# Reshaping an antibody interface on a bacterial sugar-transport protein

The target is PTS sugar transporter subunit IIA from Lactobacillaceae, possibly one domain of it.

Target sequence: MKDYETRDNLFRSICNELENKHVIKKNFVEQLEEREKVSSTAFGRVAIPHSLQMDALKTQGYIALSPKGIKWGDNENEVNLVFLLAVNKNNKSSYRNIFDDLSQIAVDPKNIVLLIHTKTYKEFIDKLASLL

Starting antibody Fv, heavy chain then light chain, each numbered sequentially from its first residue: VH: EVKLHQSGAELVNPGASVKISCKAPGYLFGYSSTEWVKQRPGHGLEWIGEIFPFQGFINYNEKFKDKATFTADTSSNTAYMQLSSLTSDDSAVYYCAKLRDGYWGQGTTVTVSS VL: DIELTQSPSSMYASLGERVTITCKASQDVSIRLNWFQQKPGKSPKTLIYHATKLADGVPSRFSGSGSGQDYSLIISSLEFEDMGIYYCLQRNSLPFTFGGGTKLELK

Computed backbone of the complex, before any changes:
């Protein structure tokens, strides 16, 4: 997992990787930025960036964990956990369940503490699954 | 304790519309969907649909897509369901809910006069 | 739509008795199944979410089990306040659907 200092650094890095994997179209970064301008996707220490168009080539999530915090936009809000979602809207049950699950995690700060103190990818995924 | 507060009972004429409100605490309002459920005596429970105010999307049960319209006001942490073209079949108790988290409103009784 | 079939539709049970209510889904709901109780004239009260997780403030005599298509709600020792109607709810696939209910009455 990479350490990111700002939202913009995170968006560029993750979108480059997702584009190389043919998950998103080239304009996805712009869609993420447009969504953030409507209202921040950050909820306390968690952010769930996504696009309103939901026109990704595949539905896939990317997880960024930053114990030090990521500066989220122009305000003082710092996030420790990012669930970046590329969504293909062809299956409503699938993507609404992803949003529903991640929103439930974001609501309780204890979940964030448990997740940011994990040390391996496997430990993180196992802990995440137990919270769902 | 977290509570969802709904607007009061409605007695309305056939063909009219009604708008039901559901207020949630701010920390809860935008995180998960606000869902709407219909209960008629002896007919069980039916999921009408949901709104995700922060994510900006709505899912209707196809059965209700021409009956119900969902809106939300993020400044007041309130979700709304409007029921249109009311008939006697629309007489029911309507709940808002955050079903993932297990929270239910107190219910709003809608009675459509004969 | 996913159909949820509850069994039994109604039952009588004695205080202290172990009660089991089942919910069978017409397809896999991947533990996205909730149980709630409703008493006459009252709003529903959630008991179990995600098949097995006890909701806050719910007595430990309630438990849930199951996976795939087959789920159960268990009351280990029935108390007077447990009378009412019990419903299952699947939240795996849209539209979300409810079971027909199980009315639990004191014998």
């Amino acid at each position: 997992m990479k350490d990111y200092e700002t939202r913009d650094n995170l968006f560029r890095s993750i979108c480059n990787e997702l584009e190389n994997k043919h998950v998103i179209k080239k304009n996805f970064v712009e869609q993420l930025e447009e969504r953030e301008k409507v209202s921040s996707t950050a909820f306390g220490r968690v952010a769930i960036p996504h696009s309103l168009q939901m026109d990704a080539l595949k539905t896939q999530g990317y997880i960024a964990l930053s114990p030090k915090g990521i500066k989220w936009g122009d305000n003082e809000n710092e996030v420790n956990l990012v669930f970046l979602l590329a969504v293909n809207k062809n299956n409503k049950s699938s993507y609404r369940n992803i949003f529903d699950d991640l929103s439930q995690i974001a609501v309780d700060p204890k979940n964030i503490v448990l997740l940011i103190h994990t040390k391996t990818y496997k430990e993180f995924i196992d802990k995440l699954a137990s919270l769902l | 304790e977290v509570k969802l507060h709904q607007s009061g009972a409605e007695l309305v004429n056939p063909g009219a519309s009604v708008k039901i409100s559901c207020k949630a605490p701010g920390y809860l309002f935008g995180y998960s969907s606000t869902e709407w459920v219909k209960q008629r005596p002896g007919h069980g429970l039916e999921w009408i649909g949901e709104i995700f105010p922060f994510q900006g999307f709505i899912n209707y049960n196809e059965k209700f897509k021409d009956k119900a319209t969902f809106t939300a006001d993020t400044s007041s942490n309130t979700a709304y369901m409007q029921l249109s073209s009311l008939t006697s079949d629309d007489s029911a108790v309507y709940y808002c809910a955050k079903l993932r988290d297990g929270y239910w409103g107190q219910g709003t009784t809608v009675t459509v006069s004969s | 739509d996913i159909e949820l079939t509850q069994s039994p539709s109604s039952m009588y049970a004695s205080l202290g008795e172990r009660v089991t209510i089942t919910c069978k889904a017409s397809q896999d709901v991947s533990i996205r199944l909730n149980w709630f109780q409703q008493k006459p004239g009252k709003s529903p009260k959630t008991l179990i979410y995600h098949a097995t997780k006890l909701a806050d403030g719910v007595p430990s005599r309630f438990s849930g089990s199951g996976s795939g298509q087959d789920y159960s709600l268990i009351i280990s020792s029935l108390e007077f306040e447990d009378m009412g109607i019990y419903y299952c709810l699947q939240r795996n696939s849209l539209p979300f659907t409810f079971g027909g209910g199980t009315k639990l009455e004191l014998k």

All structures here are computed, and so is every effect on binding: each is judged from how a structure prediction model rates the interface, not from a measurement.

Round 1. The replacements are heavy-chain F54Y, in CDR-H2, and light-chain R91I, in CDR-L3. Predicted affinity stays about the same, so the starting design remains the parent. F54 lies against target F43, and its backbone hydrogen-bonds to target R35; Y54 keeps the backbone bond but loses the F43 contact. R91 forms a salt bridge with target D100 while sitting near the like-charged target R96, and I91 has only a slight contact with target N97. Heavy-chain S33 and E35 pick up polar contacts with R96, which may offset these losses.

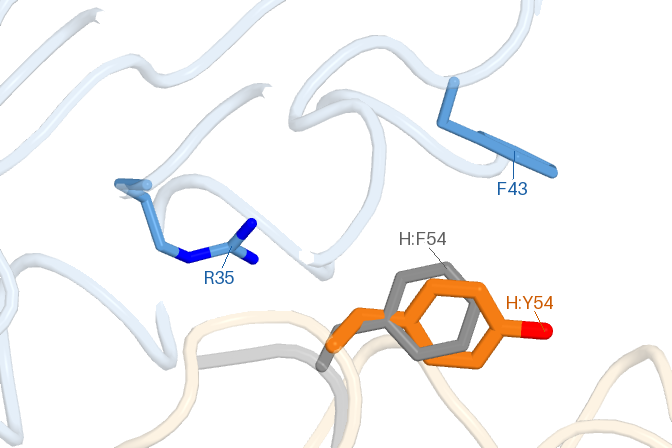
Heavy-chain F54Y beside target R35 and F43, with the old side chain in gray, the new one in orange and the target's residues in blue. These views use one predicted model apiece and draw its polar contacts as dashes; the text counts only contacts that most of the models share.

Round 2. Heavy-chain F52R, in CDR-H2, is paired with heavy-chain R100K, in CDR-H3. Predicted binding is weaker, and the parent stays. F52 rests on target R96 and F99. R52 still touches F99 and gains a salt bridge with target D100 and a hydrogen bond to target S103, but it brings positive charge close to R96. K100 keeps its contact with D100 and its hydrogen bond to target Q104, yet loses the salt bridges that R100 made with D100 and D101. Repulsion between R52 and R96 is a plausible part of the loss, though the pair does not show which replacement matters more.

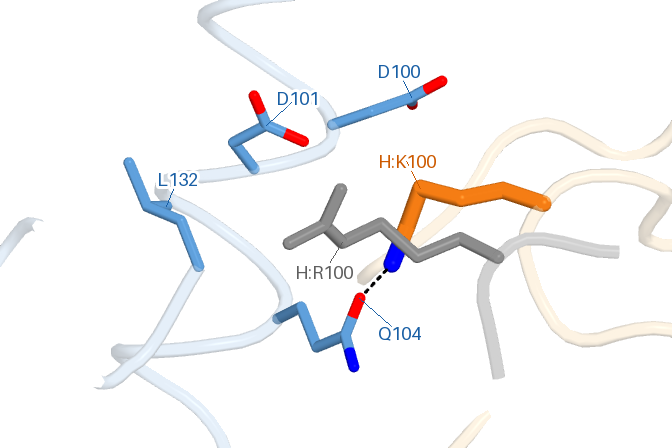
Heavy-chain R100K near target D100, D101, Q104 and L132.

Round 3. Two histidines enter the heavy chain: F57H in CDR-H2 and D101H in CDR-H3. The result is a predicted loss, and the parent is kept. F57 sits among target M54, Y95, R96 and F99, whereas the binder's own D101 has no lasting contact with the target. The model does not place either histidine reliably, so there are no new contacts to compare. Histidine is more polar than phenylalanine and probably suits the largely nonpolar surroundings of position 57 less well.

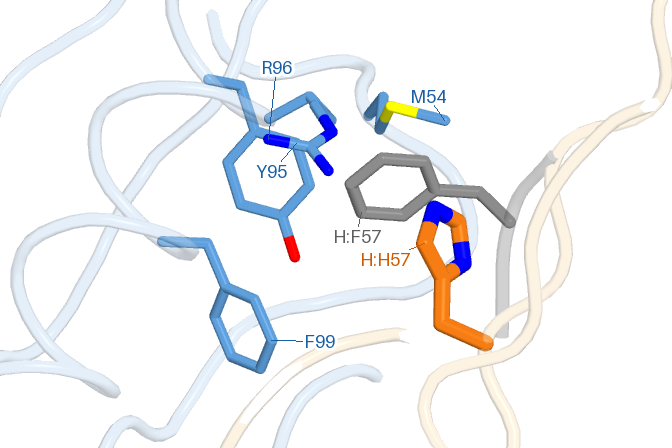
Heavy-chain F57H near target M54, Y95, R96 and F99.

Round 4. Heavy-chain Q55F, in CDR-H2, comes with heavy-chain R100Q, in CDR-H3. Predicted affinity increases, and this design becomes the parent. Q55 touches target F99 and hydrogen-bonds to target S103; F55 gives up that bond and instead meets target I48, H50 and F99. Q100 loses the salt bridges to D100 and D101 but stays against D100 and Q104, with hydrogen bonds to D101 and Q104. Neighboring F54 also gains contacts with target T41 and I48 and a backbone hydrogen bond to H50. A nonpolar ring at 55 probably suits I48 and F99, but the two replacements are not tested apart.

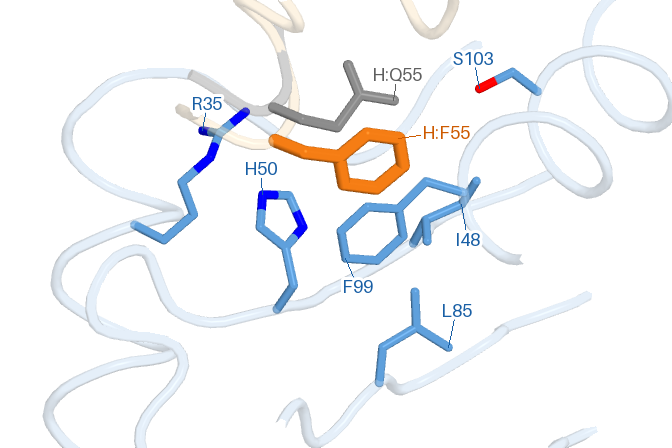
Heavy-chain Q55F near target R35, I48, H50, L85, F99 and S103.

Round 5. Heavy-chain F52Y and F57Y each add a hydroxyl group to a CDR-H2 phenylalanine. Predicted binding is weaker, so the parent does not change. F52 touches target R96, F99 and D100; Y52 loses all three and gains a hydrogen bond to S103. Y57 keeps Y95, R96 and F99 but loses M54. The added polarity may fit these contacts poorly, and the one new hydrogen bond does not appear to compensate.

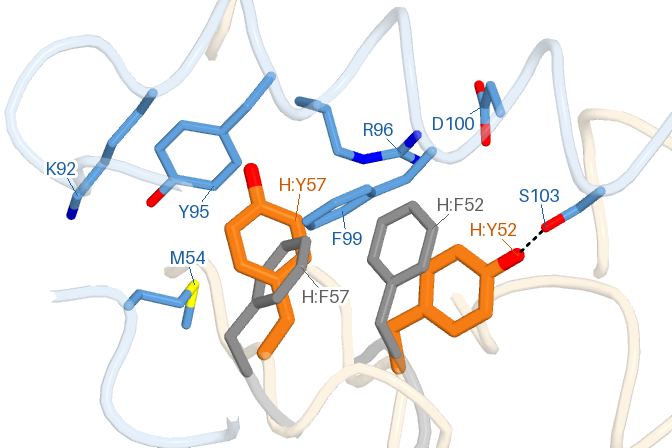
Heavy-chain F57Y and F52Y near target M54, K92, Y95, R96, F99, D100 and S103.

Round 6. Heavy-chain Y31W, in CDR-H1, joins heavy-chain E50P, in CDR-H2. Predicted affinity decreases sharply, and the parent stands. Y31 lies against target F43, I48, S103 and A106; its side chain hydrogen-bonds to the backbone of T41, F43 and V46, and its own backbone bonds to S103. E50 holds a salt bridge with R96. Neither new side chain is placed reliably. Proline has no charge to offer R96, which likely contributes to the loss, but any share due to W31 cannot be separated.

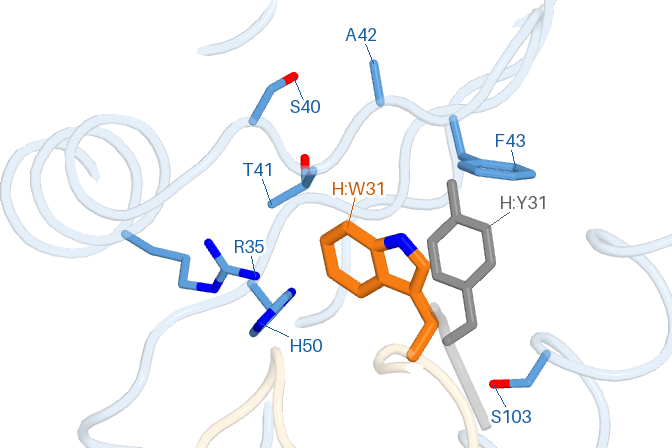
Heavy-chain Y31W, laid onto the earlier design's pose, near target R35, S40, T41, A42, F43, H50 and S103.

Round 7. Heavy-chain E50L and F57V both fall in CDR-H2. There is again a large predicted loss, and the parent is retained. E50 pairs with R96, while F57 touches M54, Y95, R96 and F99; the model gives no dependable position for either L50 or V57. Leucine, like proline, cannot replace the negative charge facing R96. The smaller valine may also fill its site less well, so the blame remains shared.

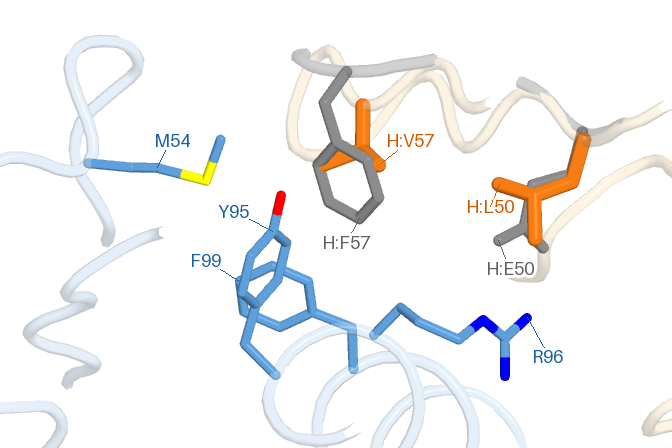
Heavy-chain F57V and E50L, laid onto the earlier design's pose, near target M54, Y95, R96 and F99.

Round 8. Heavy-chain F55Y and N59W are the replacements, both in CDR-H2. Predicted binding is about as strong as before, and the parent stays. Y55 loses I48 but keeps H50 and F99, adding hydrogen bonds to S103 and to the backbone of F99. W59 settles against target K92, where N59 makes only slight contact with K92 and R96. Elsewhere, the Y31 backbone bond to S103 and the light-chain K53 bond to the backbone of target L132 disappear. The new polar contacts may simply balance what is lost.

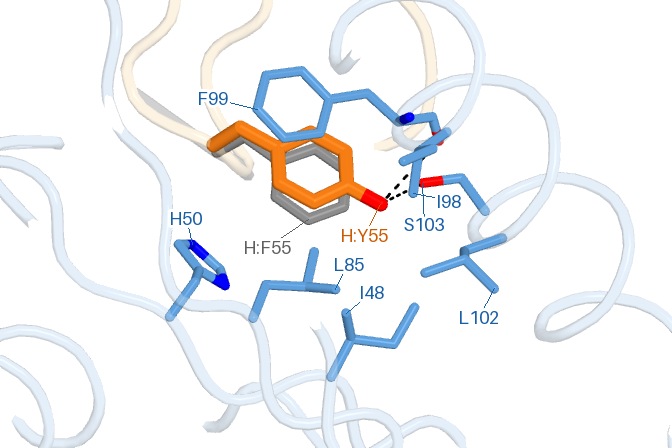
Heavy-chain F55Y near target I48, H50, L85, I98, F99, L102 and S103.

Round 9. Leucine replaces two heavy-chain aromatics: Y31L in CDR-H1 and F57L in CDR-H2. Predicted affinity increases, and the double replacement becomes the parent. L31 gives up the side-chain hydrogen bonds of Y31 and its contacts with I48, S103 and A106, but keeps F43 and the backbone bond to S103 and adds V107. L57 keeps Y95 and F99 while losing M54 and R96. Heavy-chain E35 gains a salt bridge with R96. Leucine is nonpolar and may suit F43 and V107, but the contact changes alone do not fully explain the gain.

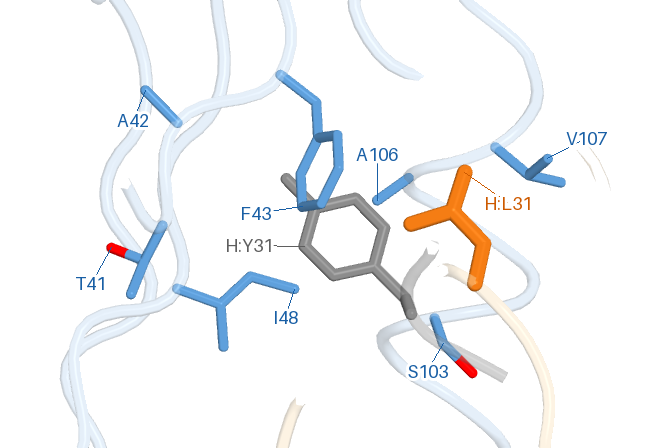
Heavy-chain Y31L near target T41, A42, F43, I48, S103, A106 and V107.

Round 10. Heavy-chain S33H, in CDR-H1, is combined with light-chain S30K, in CDR-L1. The predicted loss is large, and the parent is unchanged. S33 only grazes R96, whereas H33 lies against it and hydrogen-bonds to both R96 and D100. Light-chain position 30 has no steady target contact before or after, and the K53 bond to L132 is lost. On contacts alone H33 looks like an improvement, so they do not account for the result; its greater bulk may disturb its surroundings.

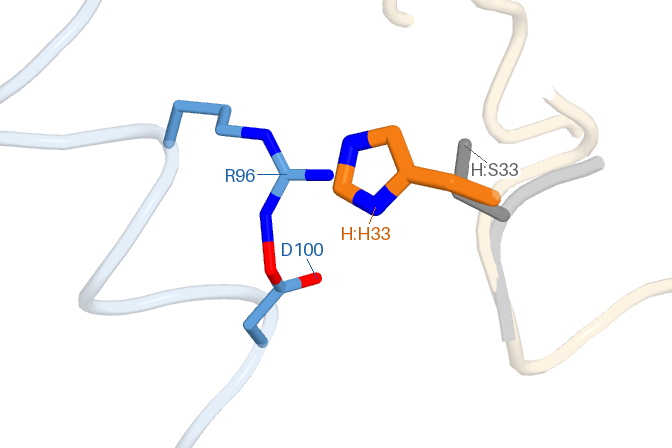
Heavy-chain S33H near target R96 and D100.

Round 11. Tryptophan enters at heavy-chain Y27W, in CDR-H1, and light-chain F96W, in CDR-L3. Predicted affinity is essentially unchanged, and the parent remains. Position 27 makes only slight contact with V107 in either form, and position 96 rests on R96 in both. The E35 salt bridge, the F52 contact with F99 and the light-chain N92 backbone bond to N97 are lost, without a clear predicted cost. Exchanging one aromatic for another probably preserves the main contact at 96.

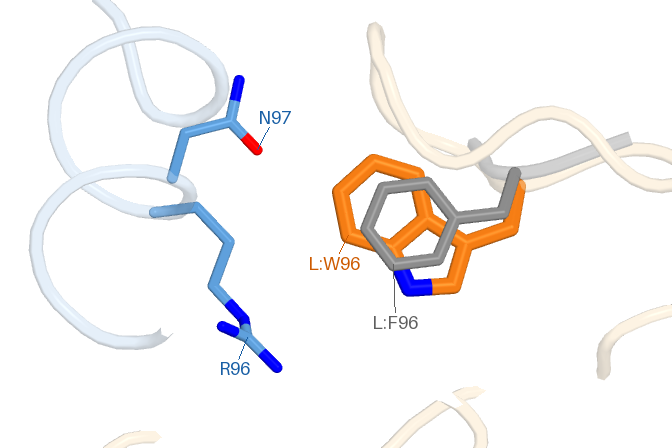
Light-chain F96W near target R96 and N97.

Round 12. The light chain takes S30K, in CDR-L1, and L94I, in CDR-L3. Predicted binding is stronger, and this design becomes the parent. K30 has no steady contact with the target. I94 keeps everything L94 has: contact with K92 and R96, and a backbone hydrogen bond to S93. Heavy-chain L57 gains contact with R96, while E35 loses its salt bridge there. Isoleucine is as nonpolar as leucine, which may be why the contact survives, but the contacts do not explain the improvement.

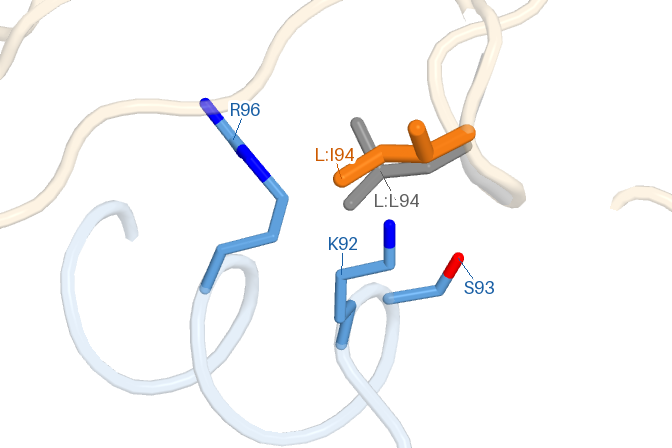
Light-chain L94I near target K92, S93 and R96.

Round 13. Heavy-chain S33H returns, now with light-chain A55Q, in CDR-L2. Predicted affinity decreases, and the parent holds. H33 again hydrogen-bonds to R96 and D100 and lies against both, and E35 regains its salt bridge with R96. Against that, light-chain R91 loses its salt bridge with D100 and K53 its bond to L132. Light-chain position 55 does not steadily touch the target in either form. With H33 now in two weaker designs beside different partners, its bulk is the likelier suspect, though it is never tested alone.

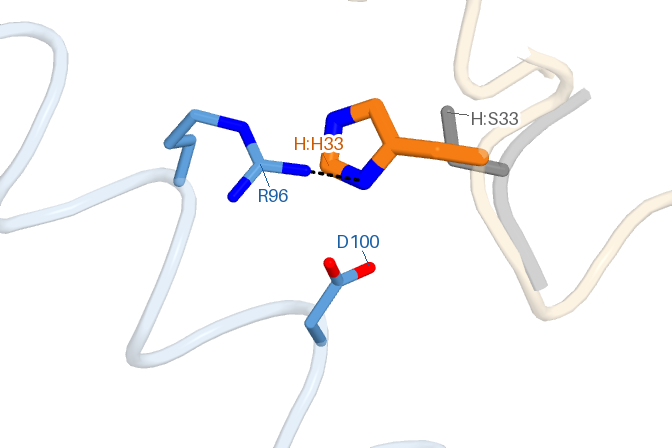
Heavy-chain S33H, in the newer parent, near target R96 and D100.

Round 14. Heavy-chain S33D, in CDR-H1, is tried with heavy-chain F55W, in CDR-H2. Predicted binding hardly moves, and the parent stays. D33 forms a salt bridge with R96 but sits near the like-charged D100. W55 keeps I48, H50 and F99, adds target L85 and L102, and hydrogen-bonds to S103; L57 loses Y95. Attraction to R96 may be offset by repulsion from D100, and the wider reach of W55 brings no clear predicted benefit.

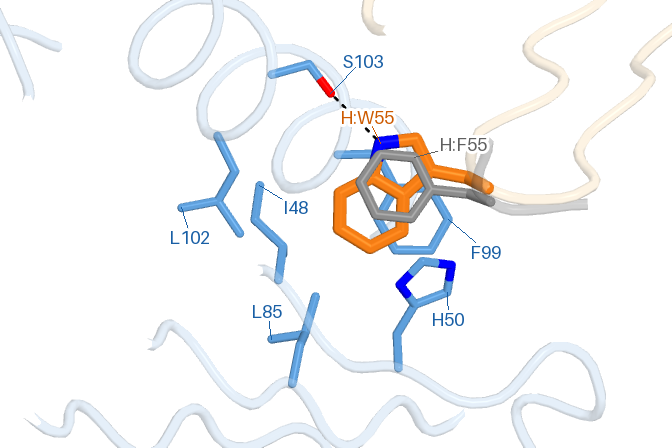
Heavy-chain F55W near target I48, H50, L85, F99, L102 and S103.

Round 15. Heavy-chain L57F, in CDR-H2, is joined by light-chain F96M, in CDR-L3. Predicted affinity is about the same, so the parent is kept. F57 touches Y95, R96 and F99, just as L57 does, and M96 still rests on R96. Heavy-chain N59 gains a hydrogen bond to Y95, and light-chain I94 regains contact with S93. Both sites apparently accept either of these large nonpolar side chains.

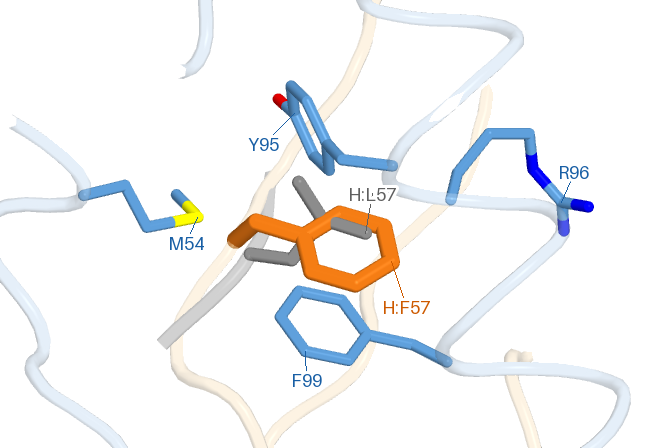
Heavy-chain L57F near target M54, Y95, R96 and F99.

The best design overall is the one from round 12, with a large predicted gain over the start. It carries heavy-chain Y31L, Q55F, F57L and R100Q, and light-chain S30K and L94I.

Final design, heavy chain then light chain: VH: EVKLHQSGAELVNPGASVKISCKAPGYLFGLSSTEWVKQRPGHGLEWIGEIFPFFGLINYNEKFKDKATFTADTSSNTAYMQLSSLTSDDSAVYYCAKLQDGYWGQGTTVTVSS VL: DIELTQSPSSMYASLGERVTITCKASQDVKIRLNWFQQKPGKSPKTLIYHATKLADGVPSRFSGSGSGQDYSLIISSLEFEDMGIYYCLQRNSIPFTFGGGTKLELK

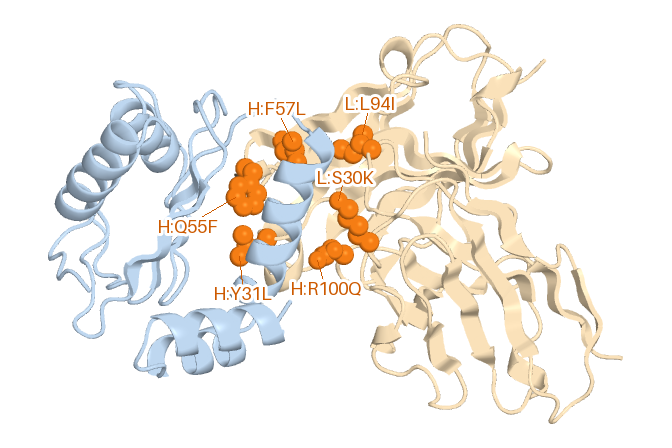
The whole final complex, with the target in pale blue, the binder in pale orange and the side chains that differ from the start as orange spheres.

What this target wants from a binder

The predictions favor a nonpolar heavy-chain surface with a few well-placed charges. Keep E50: both designs without its negative charge opposite target R96 lose heavily, though each carries a second replacement. At 52, phenylalanine is the safest choice, since arginine and tyrosine both appear in weaker designs. At 57, leucine or phenylalanine serves well against Y95, R96 and F99; histidine, tyrosine and valine all occur in losing pairs. At 55, an aromatic side chain suits I48, H50 and F99, with phenylalanine, tyrosine and tryptophan predicted to perform about equally.

Leucine at 31 looks favorable beside F43 and V107, although it was tested only together with F57L. At 100, glutamine can replace arginine despite losing salt bridges to D100 and D101, so charge there does not seem essential. Avoid histidine at 33: its extra contacts with R96 and D100 accompany weaker predicted binding both times.

On the light chain, position 94 calls for a nonpolar side chain against K92 and R96, with isoleucine favored tentatively because S30K came with it. Position 96 tolerates phenylalanine, tryptophan or methionine against R96. The broader lesson is that adding contacts is not enough: the predictions reward side chains whose size, polarity and charge suit their neighbors.